The target is a cyanovirin-N domain-containing protein from Aspergillus.

Target sequence: MKLISTLIATTLALAASVRAADCTTGLNYCSGVLDDVDPRYNAIMRNLIIQRNGNNWWTDISDTPDNYLWHCESGGGLSIVRGCNYGCVNAGAGSSDYCRWQS

Starting nanobody, numbered sequentially along the chain: EVQLVESGGGLVQPGGSLRLSCAASGFTFSKYNMGWFRQAPGQEREFVALILSIGNLTDYEDSAKGRFTISRDNAKNTVYLQMNSLKPEDTGVYFCAAVRYYTEIASNFKYWGQGTQVTVSS

Here is the predicted structure of the unmutated complex.
């Protein structure tokens, strides 16, 4: 009988500290700009839409983050400002984005 | 890998027509606004047309209004530019581009094609 000593090689995966890149508190954002800031915002926006409108196939297919203007809250949170029926305009760094034709 | 591949460019006489196509892959096409830009030698890329993912709403630069029509087919992941009544000033490389918000500014677009040449010779 050969005794096989299994050395469990613990690979130290250097978990790089994930630095959440936050939106600027107090500014309003298009969903696509928030995605550019940090992809985690997609799930946050999705969850907020579900809280507002329910988890159903409408909110899965049609009622998406791209339909809304988003407000950056302190602590990296978001709230919905309003729907954007004609698209959301990126106003550039340091300025609040806005709904086209509803600003 | 994201790809935008333009086609349909060529040489045409003034007053002629061309239809450009841009086939997209590697991203969720139906969520993106799609645009066309053109660039003449020695000039910056100029906005030509935009079609929004929301409602298929469209916008055009002033000289394109009434002559050009942007459209999209989400089932084929393709955006089109129908160009009628072409003028020598329409000559340039036409680029397809994609972004997830409203903008007409080239530097804001996230994805770009390699371009297709359109030449309107007098």
């Amino acid at each position: 009988m050969k005794l096989i000593s299994t050395l469990i090689a613990t690979t130290l995966a250097l978990a790089a500290s994930v630095r959440a890149a936050d939106c600027t508190t107090g500014l309003n954002y298009c969903s696509g700009v928030l995605d550019d800031v940090d992809p985690r915002y997609n799930a946050i926006m999705r969850n907020l839409i579900i809280q507002r409108n329910g988890n159903n196939w409408w909110t899965d297919i049609s009622d998406t983050p791209d339909n809304y203007l988003w407000h950056c809250e302190s602590g990296g949170g978001l709230s919905i400002v309003r729907g954007c029926n004609y698209g959301c305009v990126n106003a550039g760094a340091g300025s609040s984005d806005y709904c086209r034709w509803q600003s | 890998e994201v790809q935008l591949v333009e086609s349909g460019g060529g040489l045409v006489q003034p007053g002629g027509s061309l239809r450009l196509s841009c086939a997209a892959s590697g991203f969720t096409f139906s969520k993106y606004n799609m645009g066309w830009f053109r660039q003449a030698p020695g000039q910056e890329r100029e906005f030509v047309a935009l079609i929004l993912s929301i409602g298929n709403l469209t916008d055009y630069e002033d000289s394109a209004k009434g002559r050009f029509t942007i459209s999209r087919d989400n089932a084929k992941n393709t955006v089109y530019l129908q160009m009628n009544s072409l003028k020598p000033e329409d000559t340039g490389v036409y680029f397809c581009a994609a972004v997830r918000y409203y903008t007409e500014i080239a530097s804001n677009f996230k994805y770009w094609g390699q371009g297709t040449q359109v030449t309107v010779s007098s």

All structures and binding changes described here are a computational model's predictions, not experimental observations.

Trial 1 makes two changes to the nanobody, S30R in CDR1 and N108F in CDR3, and is predicted to stabilize the complex. Neither serine nor arginine at position 30 holds a lasting contact at this stage. N108 only grazes target N90, whereas F108 rests against N90 and G92. A broad ring covering this target loop is a plausible source of the gain, although the trial cannot separate the two changes. Both are carried forward.

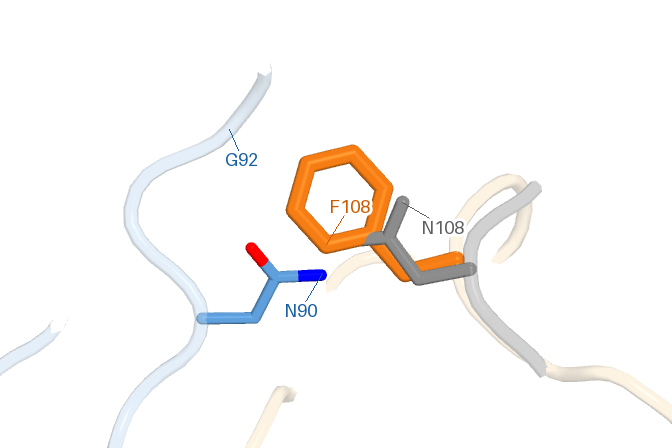
N108F beside target N90 and G92, with the old side chain in gray, the new one in orange and target residues in blue. The close-ups each come from a single predicted structure, whose polar contacts are dashed; a bond that most other predictions lack is treated as absent in the text.

Trial 2 adds G55R in CDR2 and is computed to be favorable. Glycine has no side chain and makes no persistent contact, while arginine hydrogen-bonds to the backbone of target N85. Loops often leave backbone carbonyls exposed, which probably suits a long hydrogen-bond donor. G55R joins the best design so far.

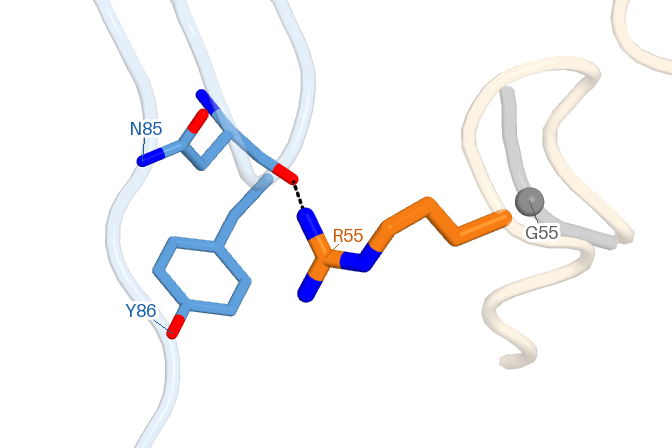
G55R with target N85 and Y86.

Trial 3 combines Y102Q and F108H and is predicted to diminish binding sharply. Binder Y102 forms a main-chain hydrogen bond with the backbone of target C88, lies against target V89 and R100, and hydrogen-bonds to that arginine. Binder F108 covers target N90. The variant cannot be placed on the target with confidence, so its contacts are unknown, but smaller, polar side chains may pack less well here.

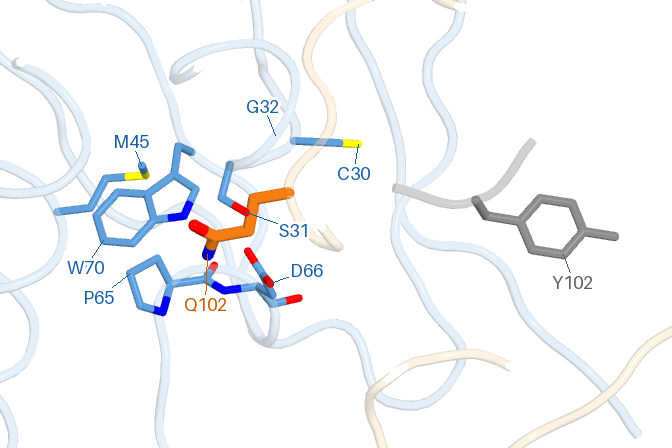
Y102Q laid onto the earlier design's pose, with target C30, S31, G32, P65 and D66.

Trial 4, Y101W with Y102H, is computed to be strongly unfavorable. Binder Y101 nestles against target C30, G32, V33 and N90 and hydrogen-bonds to N90, linking a helix to a loop. No reliable binding geometry emerges for the variant. Tryptophan may crowd this site, and histidine may fall short of Y102's contacts, but either change could be responsible.

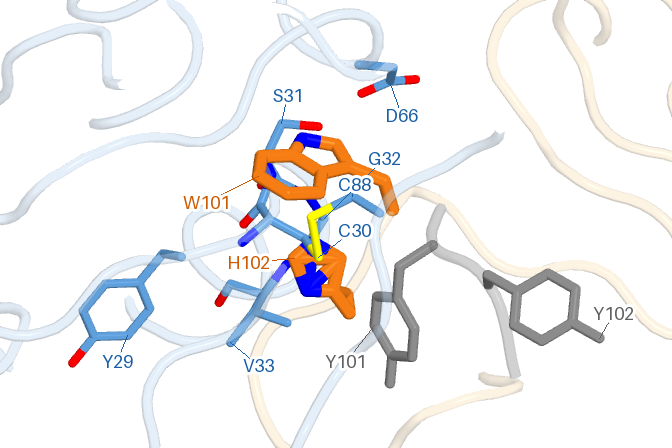
Y101W and Y102H superimposed on the earlier pose, near target C30, G32, V33 and C88.

Trial 5 makes Y101F alone and is predicted to destabilize the complex. Phenylalanine keeps the ring's packing against target C30, G32, V33 and N90 but loses the hydrogen bond to N90. New packing elsewhere, of binder I54 on target N67 and binder R100 on target G32, does not compensate. The tyrosine hydroxyl therefore appears useful, and Y101 stays.

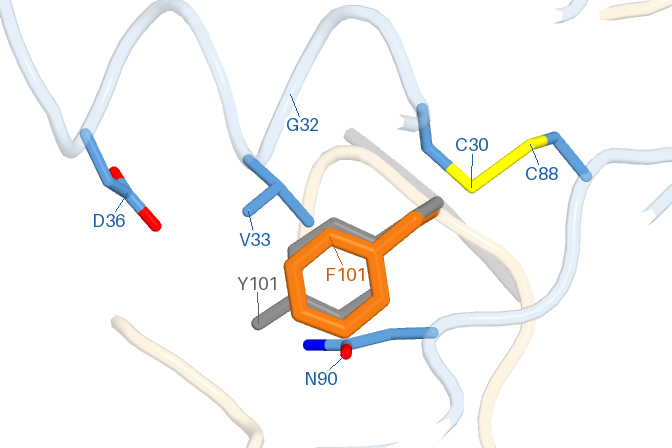
Y101F among target C30, G32, V33 and N90.

In trial 6, S53K and L57P are predicted to diminish binding greatly. Binder S53 brushes target D66, and L57 leans on target Y86; the variant's placement is uncertain. Lysine near an aspartate looks attractive, but proline restricts the backbone and removes leucine's reach. The pair may distort CDR2, though neither change is isolated.

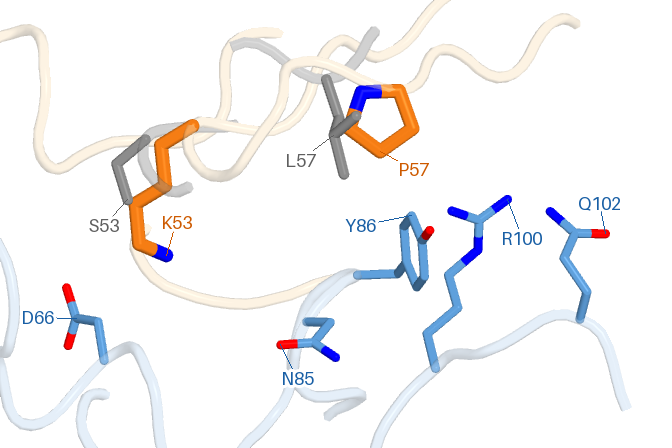
L57P and S53K with target D66, N85 and Y86.

Trial 7, D59W, is computed to be highly unfavorable. Binder D59 forms a salt bridge with target R100, and with tryptophan there is no dependable model of the complex. Replacing a small carboxylate with a bulky neutral ring probably costs both charge pairing and fit.

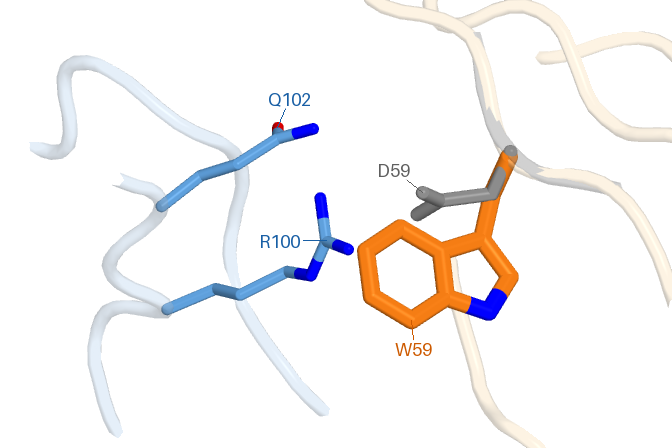
D59W overlaid on the earlier pose, beside target R100 and Q102.

Trial 8 pairs R55H with R100Y and is predicted to destabilize the complex severely. The binder's own R100 makes salt bridges with target D35 and D66 and hydrogen bonds with S31 and N42. Tyrosine lacks the positive charge that suits this acidic patch, and histidine at 55 may not reach the backbone of target N85. Both explanations are inferences, since the variant has no trustworthy pose.

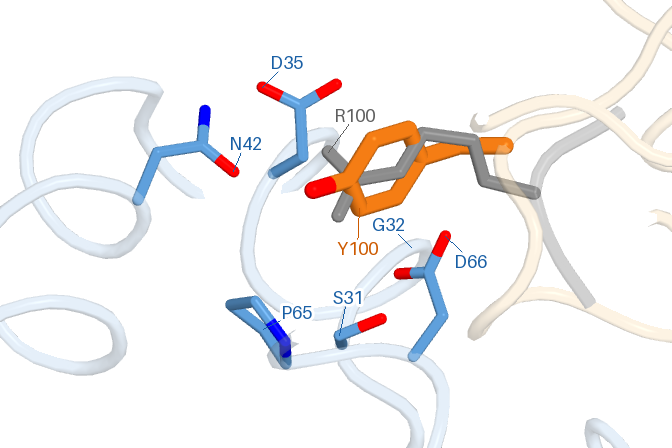
Binder R100Y laid onto the earlier pose, with target S31, D35, N42 and D66.

Trial 9, R100T with Y102T, is predicted to diminish binding steeply. How this variant would sit is unresolved. Threonine is short and neutral, so it seems unable to replace either arginine's salt bridges to target D35 and D66 or tyrosine's packing on target V89 and R100.

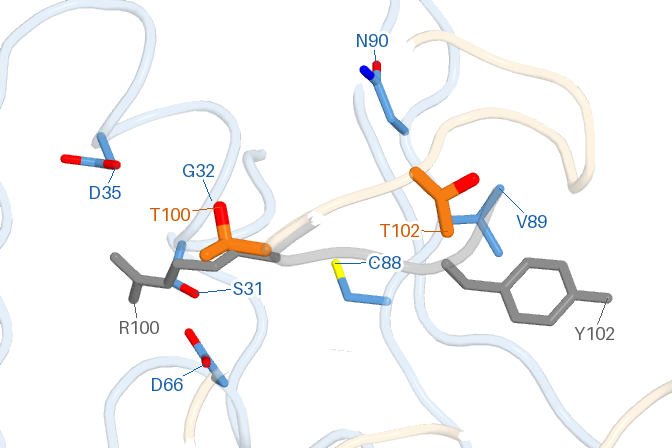
Y102T and R100T on the earlier pose, near target D35, D66, C88 and V89.

Trial 10 introduces L52E and Y102W and is computed to be very unfavorable. Binder L52 lies at the fringe of target Y86, G87 and R100. Glutamate could in principle pair with that arginine, and tryptophan keeps position 102 aromatic, yet no convincing pose results. A poorly accommodated charge, an oversized ring or both may be the cause.

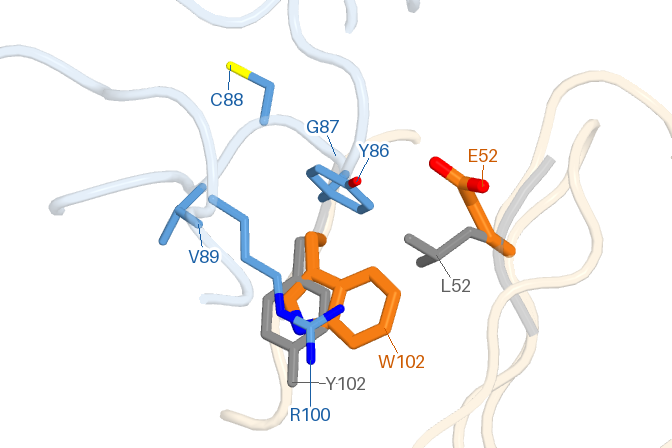
Y102W and L52E with target Y86, G87, C88, V89 and R100.

In trial 11, Y101L is predicted to destabilize the complex greatly. Leucine is hydrophobic but has neither the hydroxyl nor the flat ring that tyrosine presents to target C30, G32, V33 and N90. The variant cannot be positioned reliably, whereas Y101F preserves the packing at a smaller cost. This suggests that ring shape matters beyond hydrophobicity alone.

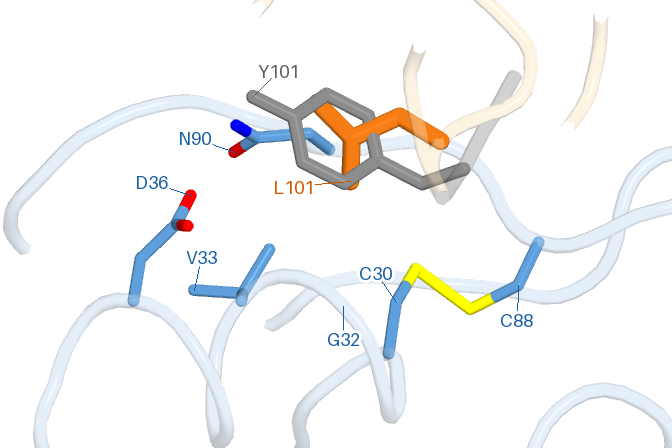
Y101L superimposed on the earlier pose, among target C30, G32, V33 and N90.

Trial 12, L52G with E104T, is computed to be strongly unfavorable. Glycine gives up leucine's marginal contacts, and position 104 has no lasting contact before or after. Elsewhere, binder D59 loses its salt bridge to target R100, and binder I54 its packing on target N85. Binder R55, L57 and R100 gain packing on target Y86, R100 and G32, respectively, without offsetting the loss. L52 may help hold its neighbors in place.

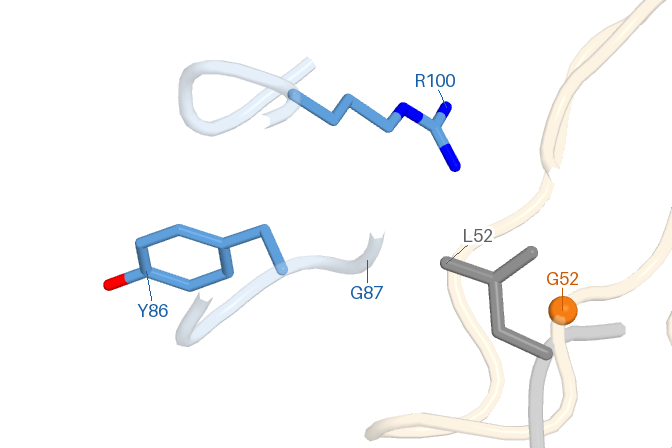
L52G beside target Y86, G87 and R100.

Trial 13 makes Y102G alone and is predicted to diminish binding drastically. Glycine could still form the main-chain hydrogen bond with target C88, but it has nothing to lay against target V89 and R100, and it makes the loop more flexible. No well-defined complex emerges. The tyrosine side chain thus seems important in itself, consistent with every paired change at this position.

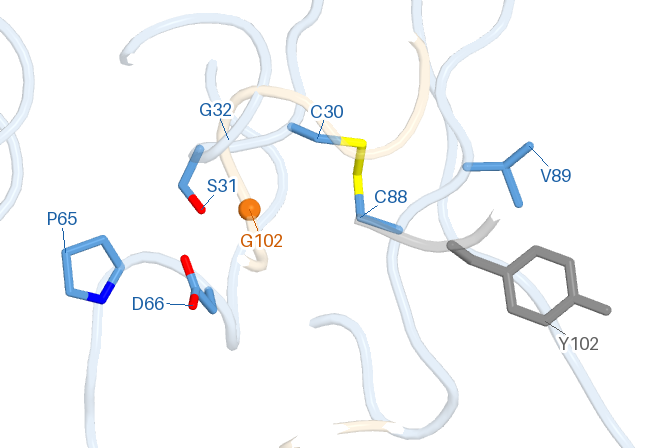
Y102G overlaid on the earlier pose, with target residues including C88 and V89.

Trial 14 combines L57G and T58N and is predicted to destabilize the complex. Position 57 loses its packing against target Y86, while neither residue at 58 engages the target steadily. Farther away, binder F108 stops packing on target N90 and binder K110 loses its salt bridge to target D35, although binder I54 gains contact with target D66. Losing leucine's nonpolar surface may let the whole nanobody shift.

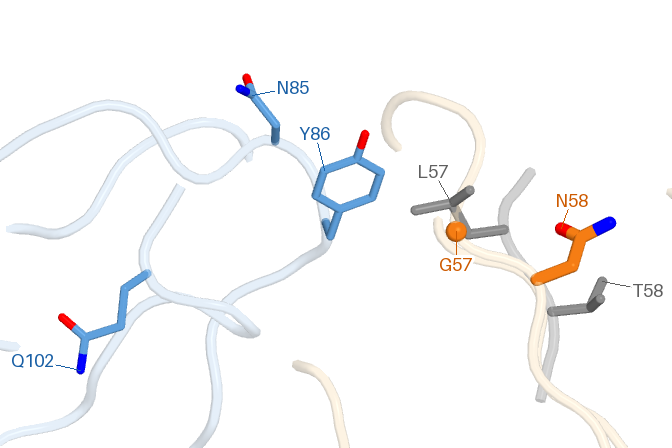
L57G and T58N with target N85, Y86 and Q102.

Trial 15, K31Q with D59W, is computed to be highly unfavorable. Binder K31 only skims target D66, while D59 pairs with target R100, and the variant has no credible placement. D59W alone already carries a large predicted penalty, so this result says little about glutamine at 31.

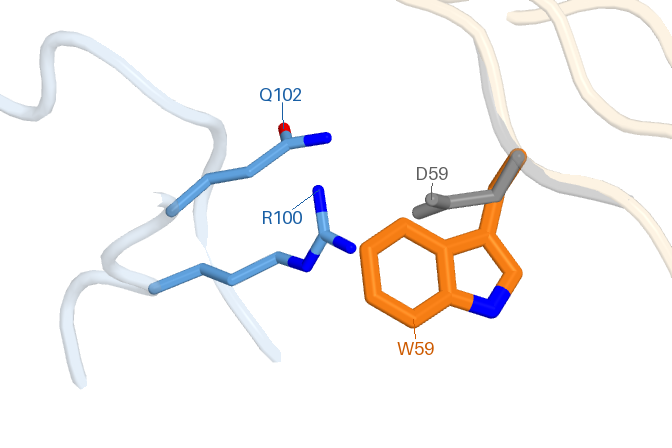
D59W laid onto the earlier pose, near target R100 and Q102.

In trial 16, L52G and F108H are predicted to diminish binding sharply. G52 has no sustained contact, H108 only grazes target N90 where phenylalanine lies against it, and binder I54 again loses its packing on target N85. That loss recurs in both L52G variants, which supports a structural role for leucine without proving it. The best design so far remains that of trial 2.

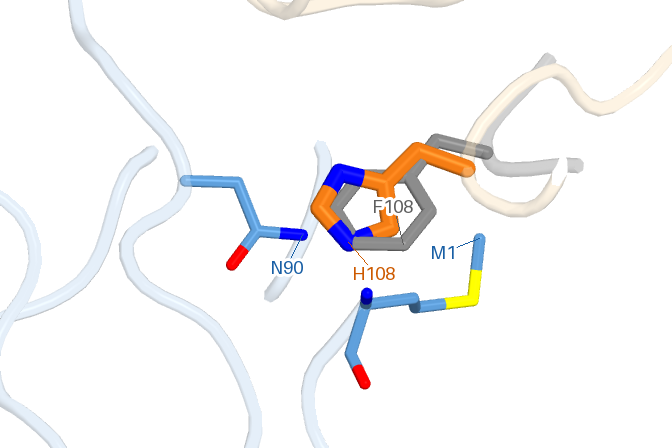
F108H with target M1 and N90.

Trial 17 makes K31R in CDR1 and is predicted to boost binding. Lysine scarcely reaches target D66, whereas arginine forms a salt bridge with it. The charge is unchanged, so the longer reach and broad guanidinium group probably make the difference. Binder R55 also gains packing on target N85, and binder R100 on target G32. The change is kept.

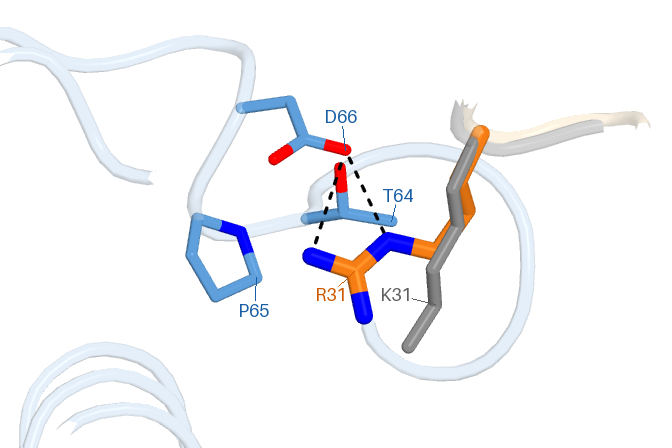
K31R beside target T64, P65 and D66.

The overall best design carries S30R, K31R, G55R and N108F. It is computed to be much more favorable than the starting nanobody, with moderate confidence in the predicted interface.

Final sequence: EVQLVESGGGLVQPGGSLRLSCAASGFTFRRYNMGWFRQAPGQEREFVALILSIRNLTDYEDSAKGRFTISRDNAKNTVYLQMNSLKPEDTGVYFCAAVRYYTEIASFFKYWGQGTQVTVSS

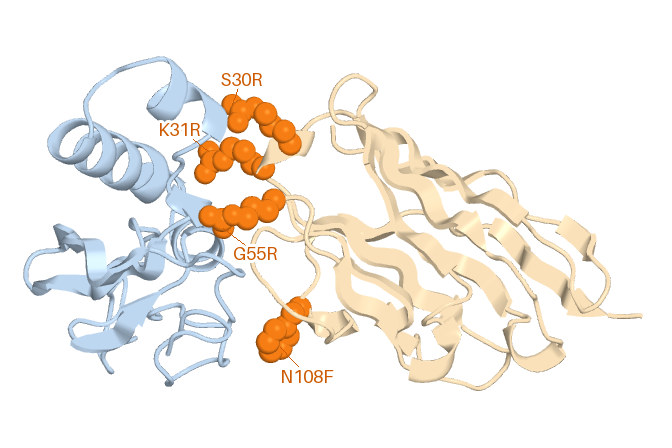
The whole final complex, with the target in pale blue, the binder in pale orange and side chains that differ from the start as orange spheres.

For this target, the predictions favor positive side chains facing the acidic helices. Binder R100 bridges target D35 and D66, K110 pairs with D35 and D36, and arginine at 31 engages D66 better than lysine does. They also favor aromatic residues in CDR3: tyrosine at 101, with both ring and hydroxyl, against target C30, G32, V33 and N90; tyrosine at 102 along target C88, V89 and R100; and probably phenylalanine at 108 over target N90.

Around this core, the preferred binder has aspartate at 59 opposite target R100, leucine at 57 against target Y86, and arginine at 55 reaching the backbone of target N85. Binder R30 hydrogen-bonds to the backbone of target I61 in the final model, though its separate contribution is untested. The predictions argue against replacing either tyrosine, removing the charges at binder positions 59 and 100, or stripping the CDR2 leucines, including L52, which may support the interface while making little contact itself.